The target, a flavodoxin family protein from Gammaproteobacteria, has the sequence: MNVLIVLAHPEPHSFNAHLAEQARQACLAQGHQVKTVDLYQEGFDPRESAGHYPSRKQADRFDAMQEQRHHWTTQALPAEIRRHIELLHWADTLVLQFPFWWFGAPAIIKGWMDRVFVYGGIYDSRHRHENGVMRGKRALLTVTAGASAQACAPNGRDGDMRLMLWPIMHALHYIGFSVLEPFLVYGVRGGLAGEALQAQNAALAKVTQAYRDGLKAFSAWPVVPFNRNEDFDADLALKPGAPVYSPFVRHCDPD

The starting design, a 91-residue minibinder, has the sequence: DRDLQRLLSKLFRAIQRLANSDSDDSEATDKVVPALARAFRDLASEIRKDSGSSESEKKELTRSLEAIYSMLRSMTSDEEQRSELDKAMFG

The predicted pose of the binder on its target:
């Protein structure tokens, strides 16, 4: 299958960069085709702005959604955005590799979504969720945290890391991806030396091997459940008795 | 069955947590690996026995066991546990 790895880390020798390379090697060893994008290295501009659009539909006011649709329809999107969209269509599986910064993804990942998931091309009113443009494709988040696994647990002081990633997973589901269970790596800290660095390197080598072993059966990677369109009524509310998969989409309290 | 899919996700997360654990914690390994292996065997059995899922759904759920099996087996050094995992996965 075709695997697209999107890496977002400013340091080329980071553990994030290493883990992205390990994923590439593991996928190639299984006979997959792999393409890698390094957002920081290519200088990807995360800001959606009027300056990106050469033939604006409306010169006196910038409406980002309308300009995206216009430039999609007229085949005039910025060349870098067209290239990223072509890569998305080429991919059977998208892998987003990034550190957990400020309880979410780095700004460049959010900006990549803002600019690449163009209205009219990647989603619209008729092509969302299980009917989305990316249907039949899969998306994996591989995310590193400096904090311990316990600190990032549902009862941990730093909060439920998996839950904090749900908005990104929901956006991927919204455009049609099957979202794979995220692969989370903890205890990734800078500034270590001596025995502490050696201990971290040994621990990270073990989790990296577990990741590579999971990638030996990548097509079988577990999927995160989301509600289907049939779970919602005509007003887009959860039907009585519909399953709850996330605290972000739940039945209202009866009071 | 979406309940079985939810159990697959929970097992996968538990295995990831074990992979992130301190490698020197022999008590966690000795206690946690056998428990995860049992959970894997029980889930594999439940998928095979599920009368509420289509054969296509059962195939998809069974395929999801492959990634879990691959990770869990590599983390298991005990040959008896490896053999039990192999039986649960392949018969």
């Amino acid at each position: 299958m075709n695997v697209l790895i999107v890496l977002a880390h400013p340091e080329p020798h980071s553990f994030n960069a290493h883990l992205a390379e390990q994923a590439r090697q593991a996928c190639l060893a299984q006979g997959h085709q792999v393409k890698t994008v390094d957002l920081y290295q290519e200088g990807f501009d995360p800001r959606e702005s009027a300056g990106h659009y050469p033939s604006r539909k409306q010169a006196d006011r910038f409406d980002a959604m309308q300009e995206q649709r216009h430039h999609w329809t007229t085949q005039a999107l910025p060349a870098e955005i067209r290239r990223h969209i072509e890569l998305l269509h080429w991919a059977d599986t998208l892998v987003l590799q990034f550190p957990f910064w400020w309880f979410g993804a780095p700004a460049i990942i959010k900006g990549w979504m803002d600019r690449v998931f163009v209205y009219g091309g990647i989603y619209d009113s008729r092509h969302r969720h299980e009917n989305g443009v990316m249907r039949g494709k899969r998306a994996l988040l591989t995310v590193t945290a400096g904090a311990s696994a316990q600190a990032c647990a549902p009862n941990g002081r730093d909060g439920d890391m998996r839950l904090m990633l749900w908005p990104i997973m929901h956006a991927l589901h919204y455009i049609g991806f099957s979202v794979l269970e995220p692969f989370l790596v903890y205890g990734v800290r800078g500034g270590l030396a001596g025995e502490a660095l050696q201990a971290q390197n040994a621990a990270l080598a073990k989790v990296t091997q577990a990741y590579r072993d999971g990638l030996k059966a990548f097509s079988a990677w577990p999927v995160v459940p989301f509600n289907r369109n049939e779970d919602f009524d005509a007003d887009l509310a959860l039907k009585p008795g519909a399953p709850v998969y996330s605290p972000f989409v739940r039945h209202c309290d009866p009071d | 069955d979406r309940d079985l899919q939810r159990l697959l996700s929970k097992l996968f997360r538990a295995i990831q947590r074990l992979a992130n654990s301190d490698s020197d914690d022999s008590e966690a390994t000795d206690k946690v690996v056998p428990a995860l292996a049992r959970a894997f065997r029980d889930l594999a059995s439940e998928i095979r026995k599920d009368s509420g899922s289509s054969e296509s759904e059962k195939k998809e759920l069974t395929r999801s066991l492959e990634a879990i099996y691959s990770m869990l087996r590599s983390m298991t050094s005990d040959e008896e546990q490896r053999s039990e995992l192999d039986k649960a996965m392949f018969g």

The site comprises a target strand (F183 to Y186), a helical face (K206 to A217) and a loop bearing W221 and P222, with the charged E181 and R162 nearby. Binder helix 1 meets the strand and loop, while helix 3 lies against the helical face. All structures here are computed rather than measured, as is every verdict on whether a substitution strengthens, weakens or maintains binding. Each round modifies the incumbent, the best binder so far.

Round 1 introduces K49N/A67V/S70Y and is predicted to boost binding greatly. On helix 3, A67 only grazes the target, whereas valine nestles against target G214, A217, W221 and P222. Tyrosine keeps the serine's contact with target D213 and extends to K216 and A217, although binder I68 leaves target P222. Position 49, on helix 2, makes no lasting contact either way, so fuller packing by helix 3 is the likely cause. This design becomes the incumbent.

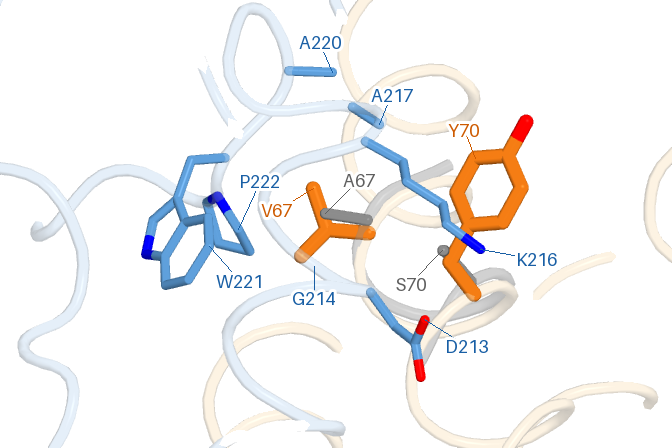
A67V/S70Y beside target D213, K216, A217, W221 and P222, with old side chains gray, new ones orange and target residues blue. Each close-up shows one of several predicted models, with close polar atoms joined by dashes; the description keeps to bonds found in a majority of the models.

Round 2 tries R13M/Q16H/R17K on helix 1, and the modelled interaction gets much weaker. Methionine still touches target R162 but cannot keep the arginine's salt bridge to E181. Histidine retains the glutamine's hydrogen bond to the target backbone at L184 but not at P182, and position 17 stays unengaged. The lost salt bridge is a plausible cause, though it is not isolated. The incumbent stands.

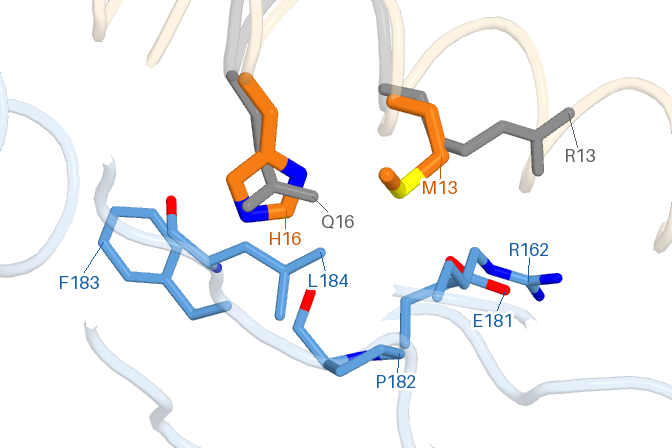
R13M/Q16H with target R162, E181, P182 and L184.

With D22Y/S64M, the round 3 design is predicted to bind worse. Neither larger side chain gains a real hold: loop position 22 still only brushes target K206, and position 64 on helix 3 skims the loop around target P222. Meanwhile, binder L18 and S21 lose their hydrogen bonds to K206, which may explain the decline. Neither substitution is kept.

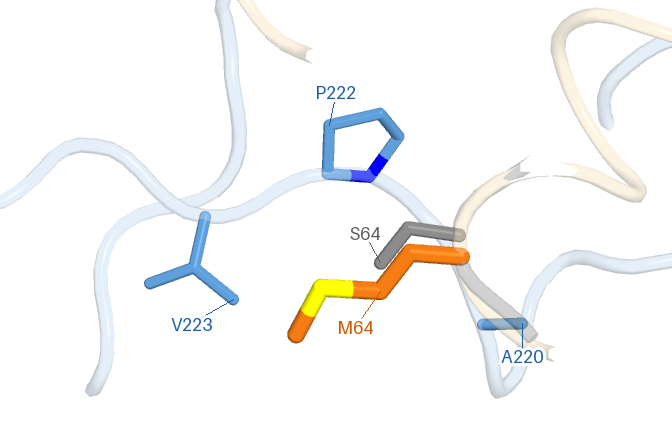
S64M near target A220, P222 and V223.

Round 4 makes Q16N/R17D, and the modelled interface improves. The shorter asparagine gives up the backbone bond to target P182 but still rests on F183 and bonds to L184. Aspartate forms a salt bridge with target R162, where arginine had no stable partner. Either the compact amide or the new charge could be responsible, and both pass into the incumbent.

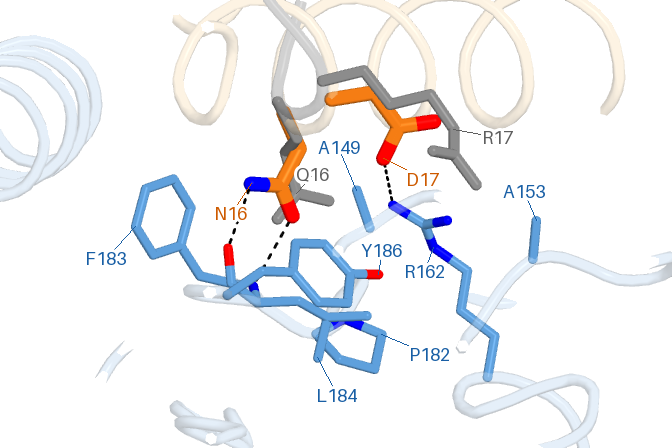
Q16N/R17D with target R162, P182, F183 and L184.

In round 5, R2Y/S64N/M71F is predicted to diminish binding. On helix 3, asparagine keeps the serine's bond to the target A220 backbone and adds contact with P222, while phenylalanine adds W221 to the methionine's contacts. At the start of helix 1, however, tyrosine forfeits the arginine's salt bridge to target D231 and its hold on P243 and Y245. This loss, with others such as binder A19 leaving target V207, probably outweighs the added packing. The set is discarded.

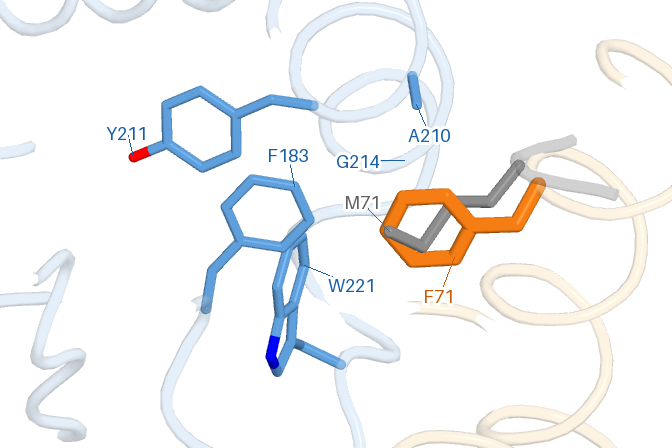
M71F among target F183, A210, G214 and W221.

Round 6 tests R13D/N16K/S21L, which is predicted to bind far worse and is dropped. No reliable bound arrangement emerges, so only the old contacts offer clues. Aspartate would put a negative charge near target E181, lysine would replace the amide bonded to L184, and leucine would remove the hydroxyl bonded to K206. Any of these could contribute.

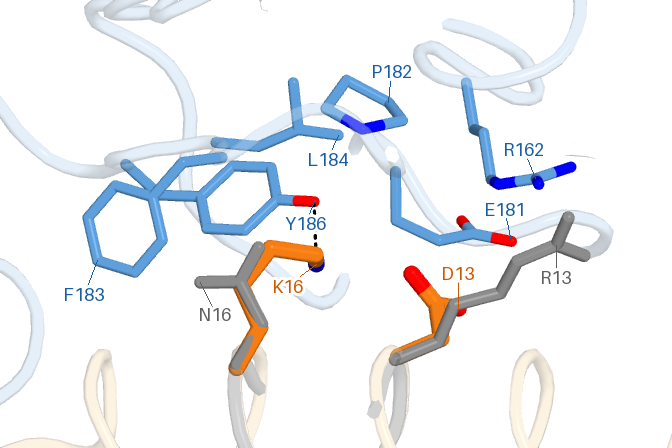
R13D/N16K with target R162, E181, F183 and L184.

Round 7 brings A19K/Y70R, and the modelled interface deteriorates sharply. On helix 1, lysine replaces a small residue touching target V207 and lies against the nonpolar F183, V207 and A210, a poor setting for a charge. Arginine loses the tyrosine's contact with target A217 and sits close to the like-charged K216. Binder L18 and S21 also release target K206. Both new charges seem misplaced despite some gains elsewhere, and the incumbent remains.

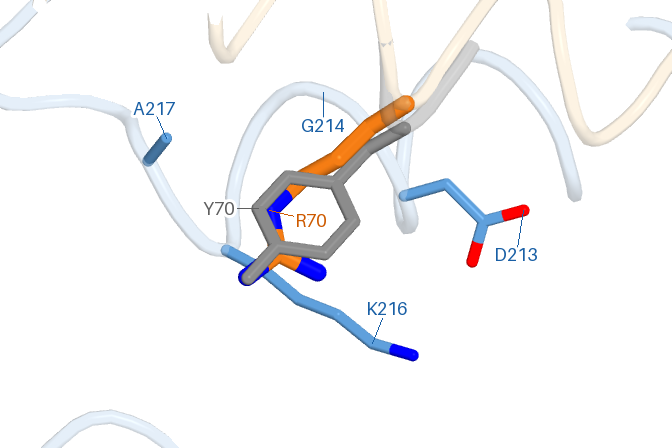
Y70R beside target D213, K216 and A217.

R2Q/N16Y, in round 8, is predicted to diminish binding severely. The binder cannot be placed with confidence, so its new contacts are unknown. Glutamine lacks the charge that paired with target D231, and tyrosine may be too bulky where asparagine approached the target strand. Neither is retained.

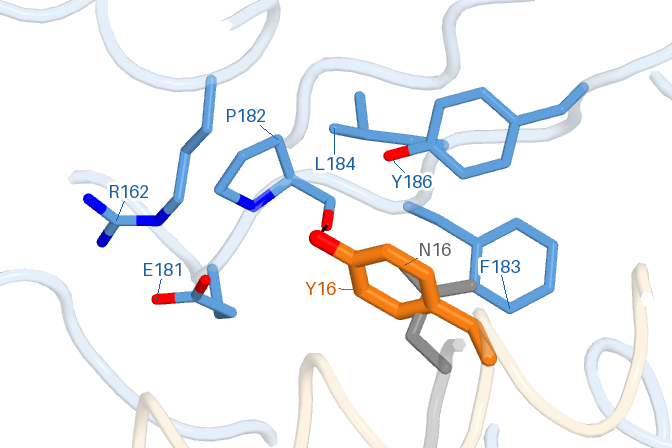
N16Y with target P182, F183, L184 and Y186.

Round 9 combines D17P/L18A/D22S, and the modelled interaction gets weaker. Proline exchanges the salt bridge to target R162 for contact with A149 and Y186. Position 18 loses its backbone hydrogen bond to target K206, which position 22 still only grazes. Binder R2, S9 and A19 also lose contacts, suggesting that proline, a helix breaker, may disturb the seating of helix 1. The incumbent is unchanged.

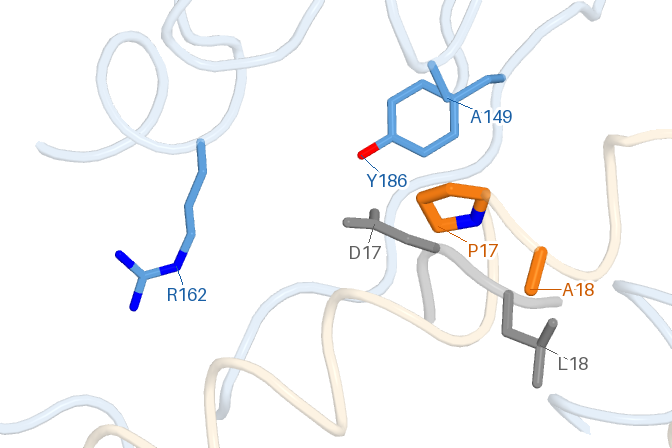
D17P/L18A near target A149, R162 and Y186.

The round 10 design carries F12I/R13K/D17N and is predicted to bind worse. Isoleucine on helix 1 touches the same target residues as phenylalanine: E181, W221 and P222. Lysine stays near target E181 without forming the arginine's salt bridge, and neutral asparagine loses the bridge to R162. Reduced charge pairing or the smaller nonpolar side chain could account for the result, and the set is rejected.

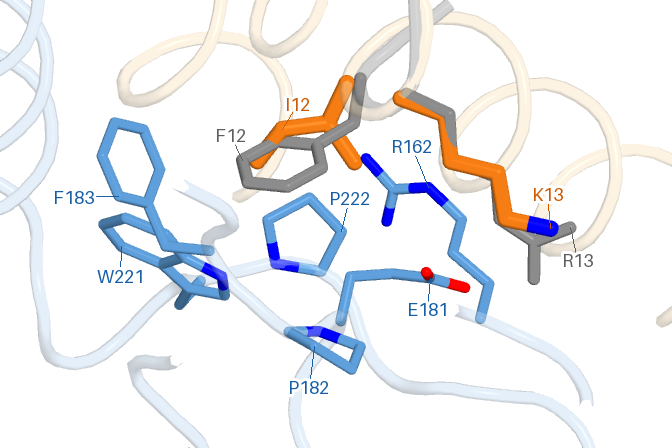
F12I/R13K with target R162, E181, W221 and P222.

Round 11 applies R6A/D17R/A35R, leaving predicted binding essentially unchanged. R6 on helix 1 had only a glancing contact with target V244 and Y245 to lose, and position 35 on helix 2 stays off the interface. Arginine at 17 trades the salt bridge to target R162 for a hydrogen bond to Q150. That bridge thus appears replaceable, hinting that Q16N mattered in round 4. The incumbent is kept.

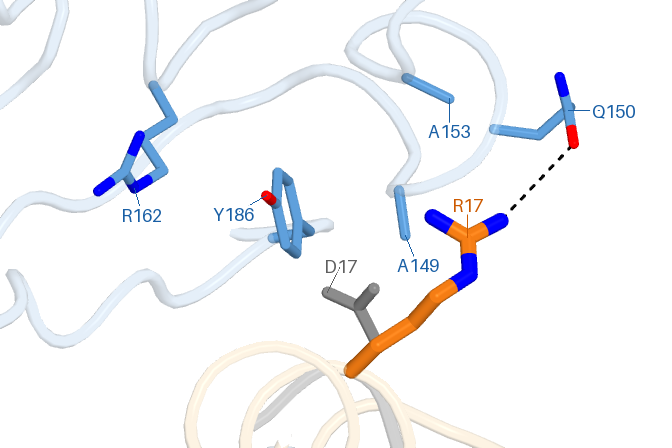
D17R near target Q150, R162 and Y186.

In round 12, R6V/R63G/M75L makes the modelled interaction stronger. Valine settles against target Y245, which arginine only skimmed. On helix 3, leucine keeps the methionine's contact with target K206 and takes over A210 from binder M71. Glycine gives up the arginine's hydrogen bond to target S219 and most of its contact with A220. Better nonpolar fit plausibly outweighs those losses, though no substitution is isolated, and all three enter the incumbent.

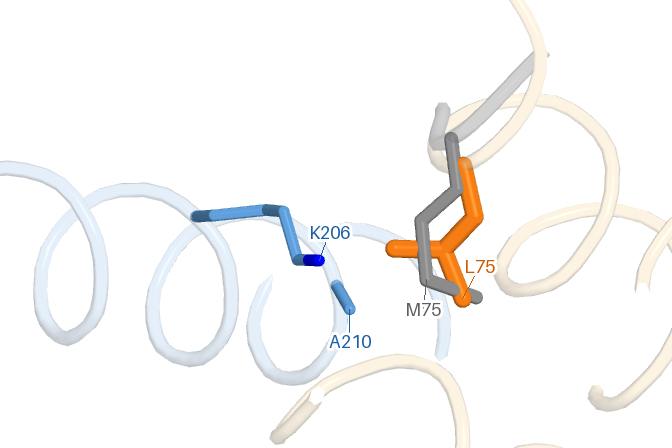
M75L beside target K206 and A210.

Round 13 examines Q5T/L18F, and the design is predicted to bind about as well as the incumbent. Threonine on helix 1 loses the glutamine's hydrogen bond to the target V223 backbone, and binder S9 loses its own, suggesting that these bonds contribute little. Position 18 remains at the fringe of target K206. Neither substitution is adopted.

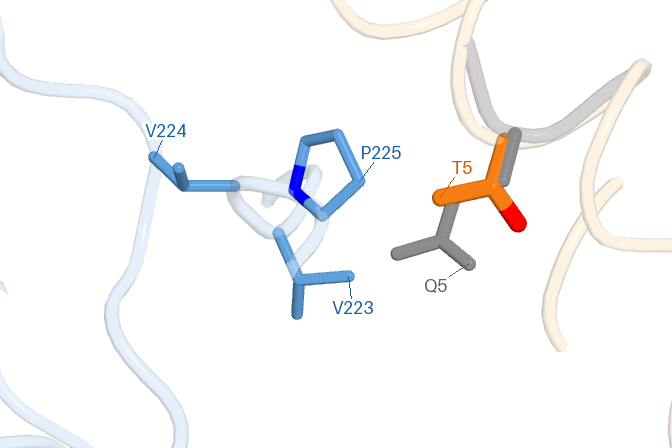
Q5T near target V223, V224 and P225.

With F12A/N20S/D22I in round 14, the modelled interface deteriorates greatly. Alanine reaches only target P222, abandoning E181 and W221. Serine at the end of helix 1 keeps the asparagine's backbone bond to target Y186 but loses the bond to L184 and contact with V185. Isoleucine now leans on target K206, while binder S21 loses its bonds there. The truncations at 12 and 20 are the likeliest causes, and the incumbent holds.

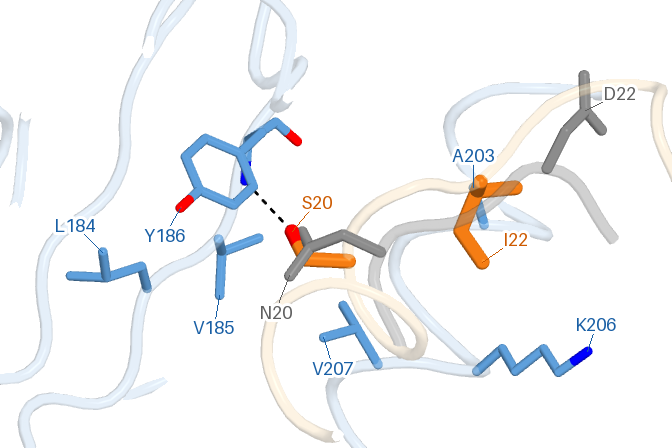
N20S/D22I with target L184, V185, Y186 and K206.

Round 15 pairs N20V/V67D and is predicted to diminish binding steeply. Valine touches target Y186, but its side chain cannot hydrogen-bond to the strand. Aspartate keeps the old contacts with target G214, A217, W221 and P222, probably at the cost of stripping water from a charge in nonpolar surroundings. Binder S21 again lets go of target K206. The pair is set aside.

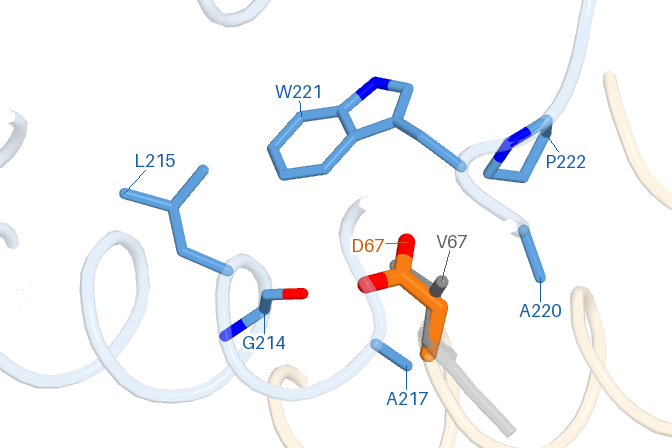
V67D among target G214, A217, W221 and P222.

The best design overall is the round 12 incumbent, which carries R6V/Q16N/R17D/K49N/R63G/A67V/S70Y/M75L and is predicted, with a confidently modelled interface, to bind far better than the start. Its sequence is: DRDLQVLLSKLFRAINDLANSDSDDSEATDKVVPALARAFRDLASEIRNDSGSSESEKKELTGSLEVIYYMLRSLTSDEEQRSELDKAMFG

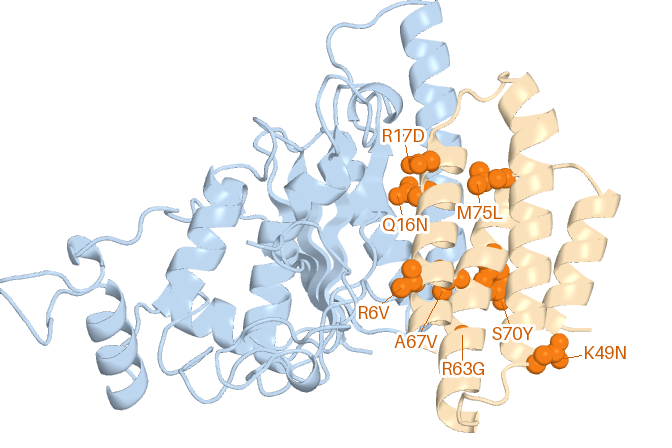
The final complex, with the target pale blue, the binder pale orange and side chains that differ from the start as orange spheres.

The predictions favor a binder that offers hydrogen bonds to the target strand and nonpolar packing beside it, although individual roles are inferred from grouped substitutions. On helix 1, this means asparagines at 16 and 20 for the target backbone at L184 and Y186, arginine at 13 for target E181, and phenylalanine at 12 over target W221 and P222. Binder R2 pairing with target D231, V6 against target Y245 and S21 bonding to target K206 appear to support this core. On helix 3, the favored residues are valine at 67 beside target W221, tyrosine at 70 across target D213, K216 and A217, and leucine at 75 against target K206 and A210.

Binder positions 5 and 18 tolerate some change, and 17 accepts aspartate or arginine. The predictions disfavor designs with negative charge at 67, positive charge at 19 or 70, bulky residues at 16, proline at 17, smaller side chains at 12, or no amide at 20.